The target is a DUF357 domain-containing protein.

Target sequence: MNQRERIEKDLTMFEERLEKIDLSRASKIVFIAVAMAKQYHSDAKYYLEKKDYFTAFGCINYAHGLLDAHLKIKNKKEKKKKG

Starting binder sequence: QSESEQERVLRSIAREARDFIRLILEDAGELDDPTVQFLLSSMDRAIEQGDFEEFFRLFRELASQ

The predicted pose of the binder on its target:
């Protein structure tokens, strides 16, 4: 699988993951993390079209990592009981 | 010819990602975990070496644990 195909697969996976995220009652920090993820997903498409595969790779992996991290924020805030 | 604009942009993204995940881990009370400390140090070394594929692999591992 070449670099373009790998990045395209990751772009599609991001869209599928985003559809499954439940933002009801999400904190402001979670909203910000998801908004940043969406922006970097868009940036990855831009750099892919320019054939800047290294930058596209960075953008889409950051976008996926932001989605991974939003659960960590959500779960830890519940345990800490801080507002 | 040497450091391209593409490489400069990618380094900036990696530094932002590192700072953001550190803030999340601090808020979660996980900065004292030796595994977390090792991964953060490895990420810093990856940025210094320009190994951004390794950097984002470590970032995703840290974000998902």
């Amino acid at each position: 699988m070449n670099q373009r195909e790998r990045i395209e697969k990751d772009l599609t996976m991001f869209e599928e993951r985003l559809e499954k995220i439940d933002l009801s009652r999400a904190s402001k920090i979670v909203f910000i993390a998801v908004a940043m993820a969406k922006q970097y997903h868009s940036d990855a498409k831009y750099y892919l079209e320019k054939k800047d595969y290294f930058t596209a790779f960075g953008c889409i992996n950051y976008a996926h990592g932001l989605l991974d991290a939003h659960l960590k924020i959500k779960n830890k805030k519940e345990k800490k009981k801080k507002g | 010819q040497s450091e391209s604009e593409q490489e400069r942009v990618l380094r900036s993204i990696a530094r932002e990602a590192r700072d953001f995940i550190r803030l999340i881990l601090e808020d979660a009370g996980e900065l004292d975990d030796p595994t977390v400390q090792f991964l953060l140090s490895s990420m810093d070394r990856a940025i210094e070496q320009g190994d951004f594929e390794e950097f984002f692999r470590l970032f995703r591992e840290l974000a998902s644990q």

All structures and binding effects here are computed, not measured, and they could be mistaken.

To begin with a basic question, what does I13L do to predicted affinity? Binder I13 lies in helix 1 and has no contacts we can trust, since the starting design has no reliable placement on the target.

Result: It leaves predicted affinity about where it was. The mutant is not reliably placed either, so exchanging these similar hydrophobic side chains tells us little. The starting design remains the parent sequence, our best so far.

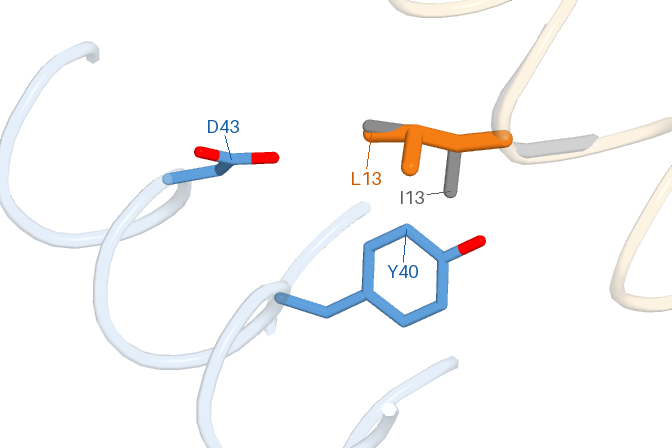
I13L near target Y40 and D43, with the old binder laid onto the new pose; the old side chain is gray, the new one orange and the target's residues blue. Here and below, any dashes link polar atoms that lie close in one sampled model; the description keeps to bonds found in a majority of the models.

What would you expect L25Q to do to binding, if anything? It puts a polar amide in place of a helix 1 leucine whose partners are unknown.

Result: Probably nothing, as predicted binding is about the same. The binder's position remains uncertain, and we keep L25.

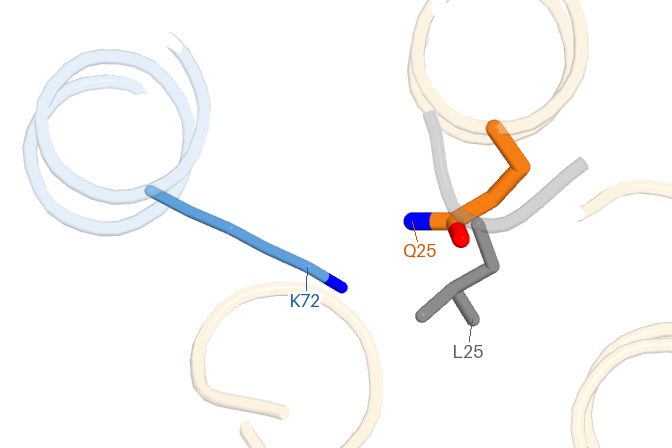
L25Q with target K72.

Can we order F59R without expecting to lose binding? Binder F59 is an aromatic residue in helix 3, with no established target contacts.

Result: No, binding is predicted to drop. Neither design docks convincingly, so contacts cannot explain the loss. Perhaps the charge is unwelcome, or the ring is missed. F59 stays.

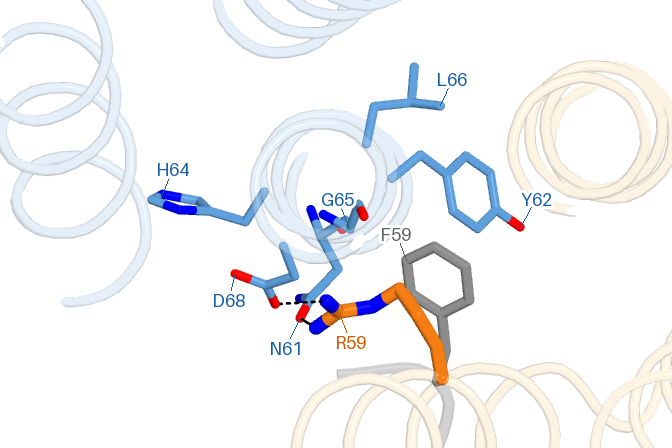
F59R with target N61, Y62, H64, G65, L66 and D68.

What does the opposite charge, F59E, do to predicted affinity? We start from the same phenylalanine, its partners still unknown.

Result: It reduces predicted affinity, again without a trustworthy placement. Since both charges do worse, a reasonable inference is that this position prefers a hydrophobic side chain, and we keep the ring.

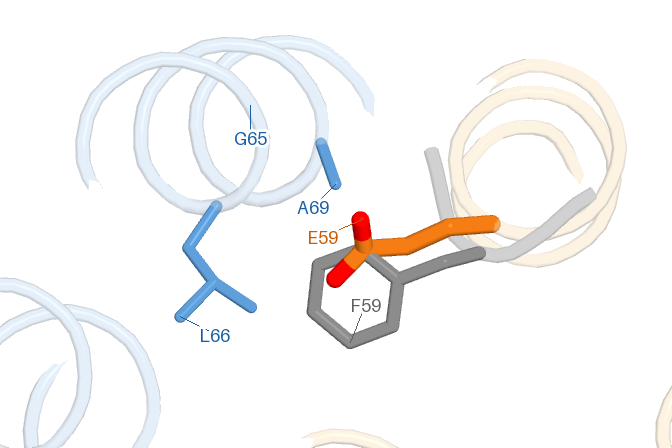
F59E near target G65, L66 and A69, with the old binder laid onto the new pose.

How would you expect L62W to affect the strength of binding? Binder L62, near the end of helix 3, has no dependable contacts, and tryptophan is much larger.

Result: Probably very little, for the prediction is about level with the parent sequence. W62 does rest against target A69 and K72, with a backbone hydrogen bond to K72. Why these contacts bring no gain is unclear, and the edit is set aside.

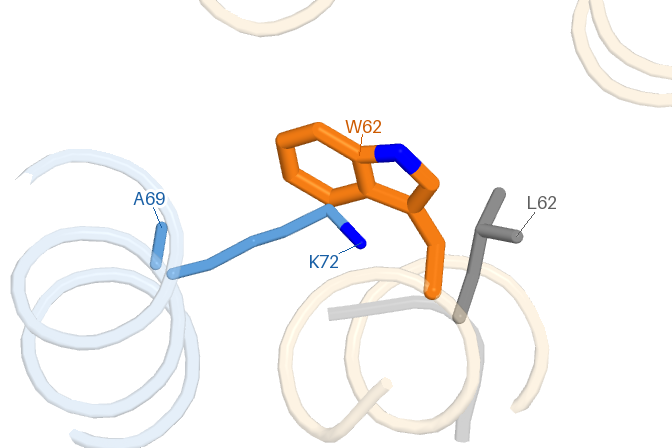
L62W with target A69 and K72.

Could we order A28E and expect to keep whatever binding we have? It adds length and negative charge at a helix 1 alanine with no known partner.

Result: Yes, predicted binding holds steady. The mutant still finds no definite seat on the target, so we cannot assign the glutamate an interaction. A28 stays.

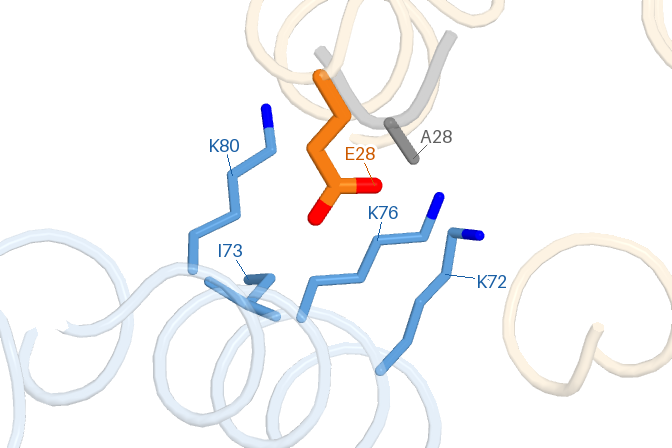
A28E with target K72, I73, K76 and K80.

What happens to predicted affinity with F52I? Binder F52 sits in helix 3, its contacts unresolved, and the edit trades a flat ring for a branched side chain.

Result: Predicted affinity falls. With neither design securely placed, the cause is uncertain, though hydrophobicity alone seems insufficient here and size or shape may matter. We retain F52.

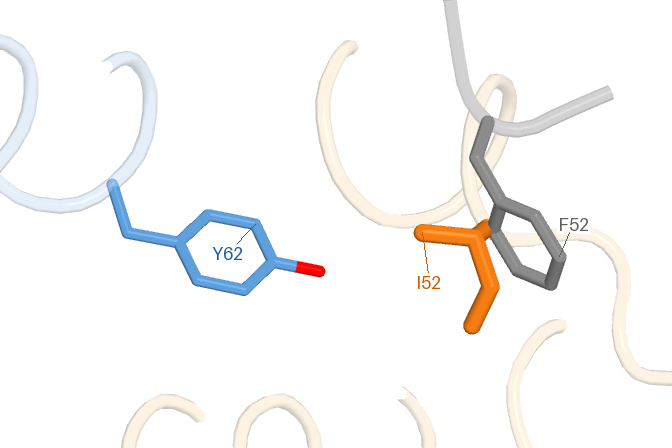
F52I with target Y62.

What, if anything, would you expect from D27E? Binder D27, in helix 1, has no contacts we can rely on, and glutamate keeps its charge while adding a methylene group.

Result: It is predicted to strengthen binding, and the binder now takes a defined position. E27 lies against target I29 and I73 and makes a backbone hydrogen bond with target K76. The longer side chain may offer the isoleucines more nonpolar surface while leaving its charge exposed. This mutant becomes the parent sequence.

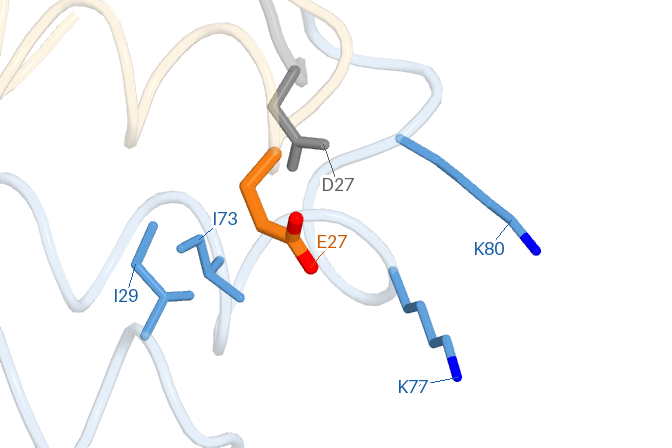
D27E with target I29, I73, K77 and K80.

Can we order A17H without worrying about predicted binding? In the parent sequence, this helix 1 alanine sits against target Y62.

Result: No, predicted binding drops sharply, and the defined placement is lost. The alanine probably occupies a tight space between helix and target, where an imidazole ring cannot fit. We keep A17.

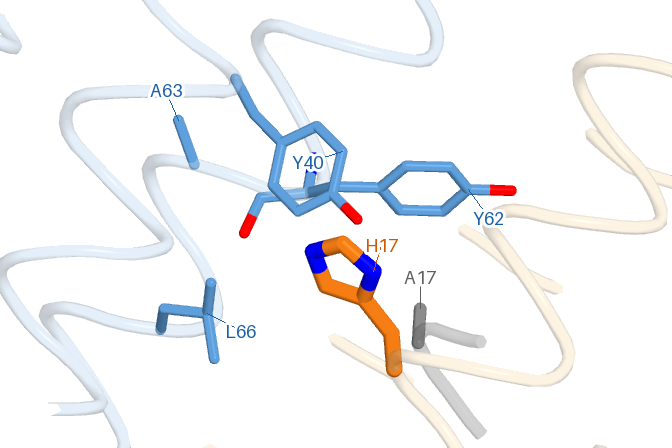
A17H with target Y40, Y62, A63 and L66.

What does L23K do to predicted affinity? Binder L23, in helix 1, only grazes target I29.

Result: It greatly reduces predicted affinity, and the mutant no longer docks reliably. So light a contact does not explain so large a loss. The leucine may support the binder's own fold, or a positive charge may be unwelcome nearby. L23 stays.

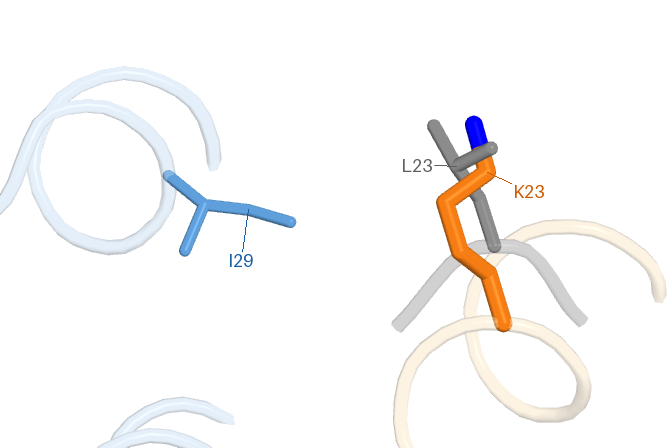
L23K with target I29.

What change in binding would you expect from the shorter acid in E16D? Binder E16, in helix 1, hydrogen bonds to target Y40 and leans on target Y62.

Result: Probably none, as the prediction hardly moves. D16 keeps the hydrogen bond to Y40 and has a backbone hydrogen bond with Y62 in place of the packing. Either acid seems able to serve this spot, and the parent sequence keeps E16.

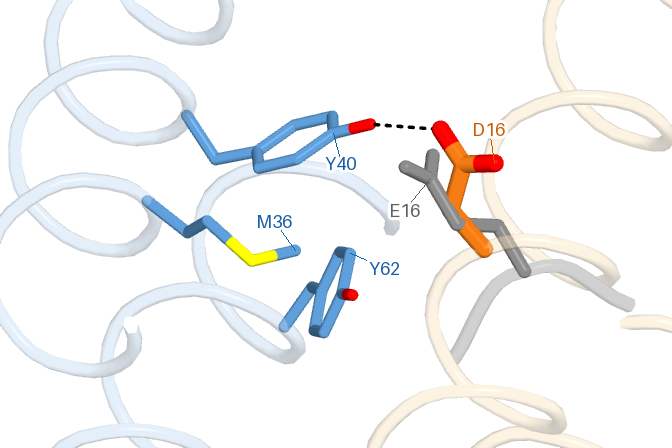
E16D with target M36, Y40 and Y62.

Is I24K safe to order, as far as predicted binding goes? Binder I24, in helix 1, nestles among target I29, A69 and I73.

Result: No, binding is predicted to fall steeply, and the binder's placement becomes uncertain. Those partners are all nonpolar, so lysine would probably bury a charge with nothing to balance it. We keep the isoleucine.

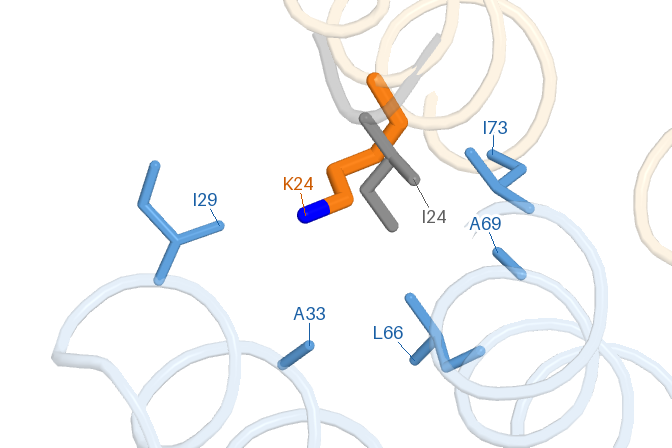
I24K with target I29, A33, L66, A69 and I73.

What does V9R do to predicted affinity? Binder V9, early in helix 1, just brushes target T55.

Result: It raises predicted affinity. R9 lies against target Y47 and T55, hydrogen bonds to Y47 and forms a salt bridge with target D52. Arginine's length and positive charge appear to suit polar partners that valine cannot reach. V9R joins D27E in the parent sequence.

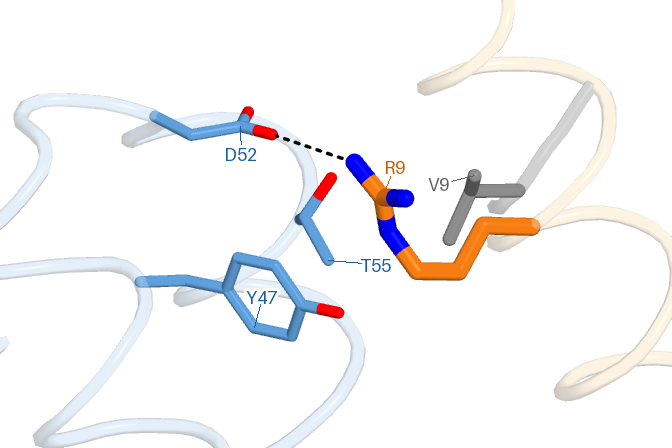
V9R with target Y47, D52 and T55.

What would you expect F55H to do to the strength of binding? Binder F55, in helix 3, makes no consistent contact with the target, and histidine is a smaller, polar ring.

Result: It is predicted to strengthen binding greatly. H55 both touches target Y62 and hydrogen bonds to it, which a phenylalanine side chain cannot do in the usual way.

Helix 1 also adjusts. Binder I13 and A17 gain backbone hydrogen bonds with target Y40, and I13 now meets target C59. Meanwhile, binder E16 loses its hydrogen bond and packing with Y40, and binder Q6 stops packing against target D52. The gain may therefore reflect a better seating of the whole binder as well as the bond to Y62. We carry F55H forward.

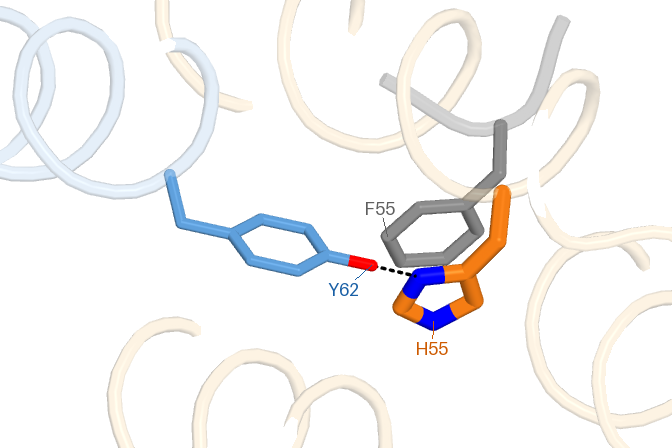
F55H with target Y62.

Can we order A17L and expect binding to hold? Binder A17 now touches target Y40 and Y62 and has that backbone hydrogen bond with Y40.

Result: No, predicted binding drops a long way. L17 touches target Y40, Y62 and L66, and binder F20 gains contacts with target I29, A33 and L66. However, the backbone hydrogen bonds from binder positions 13 and 17 to Y40 disappear, I13 leaves target C59, and binder L10 leaves target T55.

Since polar histidine and nonpolar leucine both do badly here, size is the likely problem. A larger residue seems to push helix 1 out of position, and the added contacts do not compensate. A17 stays.

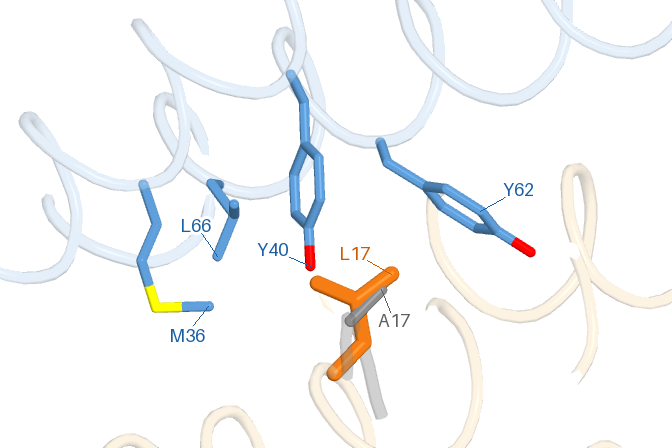
A17L with target M36, Y40, Y62 and L66.

What does F20W do to predicted affinity? Binder F20, in helix 1, rests on target I32 and M36.

Result: It leaves predicted affinity essentially alone. W20 has the same partners, while binder E16 loses its contact with M36. This patch seems to accept a larger ring without rewarding it, so we keep F20.

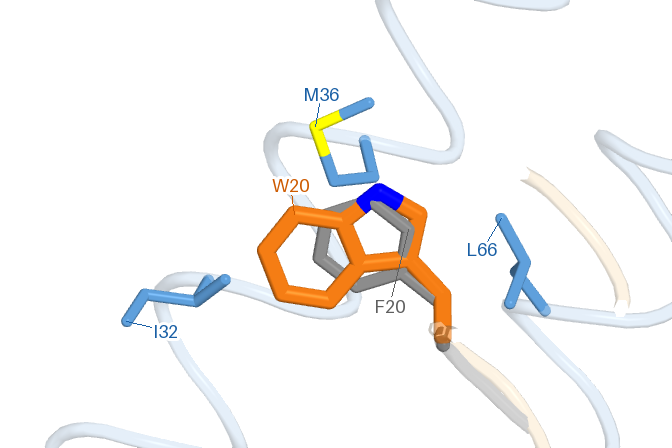
F20W with target I32, M36 and L66.

The best design overall carries D27E, V9R and F55H. It is predicted to bind far better than the starting design, and its interface is modelled with confidence.

Final binder sequence: QSESEQERRLRSIAREARDFIRLILEEAGELDDPTVQFLLSSMDRAIEQGDFEEHFRLFRELASQ

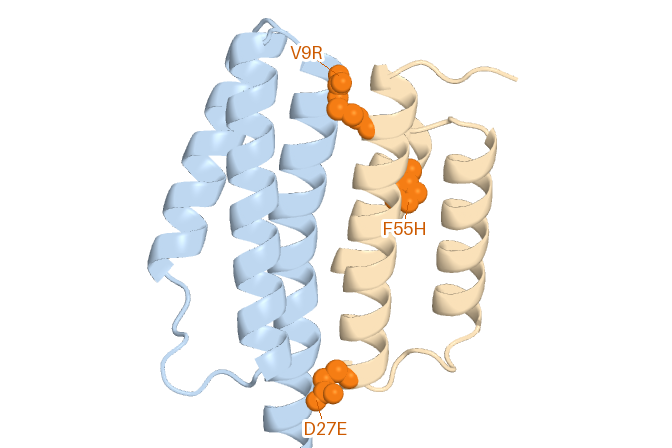
The final complex, with the target pale blue, the binder pale orange and the side chains that differ from the start as orange spheres.

So what does this target want from a binder? The predictions favor two helices laid against its largely helical surface, with target Y40 and Y62 at the center. On binder helix 1, I13 and A17 touch both tyrosines and make backbone hydrogen bonds with Y40. They favor a small residue at 17, whereas 16 accepts either acid.

Further along, they favor an aromatic ring at binder 20, against target I32 and M36, and a hydrophobic residue at 24, against target A33, A69 and I73. Glutamate is preferred to aspartate at binder 27, beside target I29 and I73. Near the helix's start, arginine is preferred to valine at 9, although the final model retains only its packing on target Y47, so the salt bridge is less certain.

On helix 3, the predictions favor histidine at binder 55, hydrogen bonded to target Y62. They also favor keeping binder F52, which in the final model meets target F54, and F59, which covers target Y62, G65 and L66. Binder F56 lies on target F54, F57, G58 and Y62, while binder E30 and R60 form salt bridges with target K72 and D68 respectively, but no mutant tests these three.

The predictions argue against bulk at binder 17, lysine at 23 or 24, either charge at 59 and isoleucine at 52. The evidence at 52 and 59 is less secure, because it comes from designs with no reliable placement.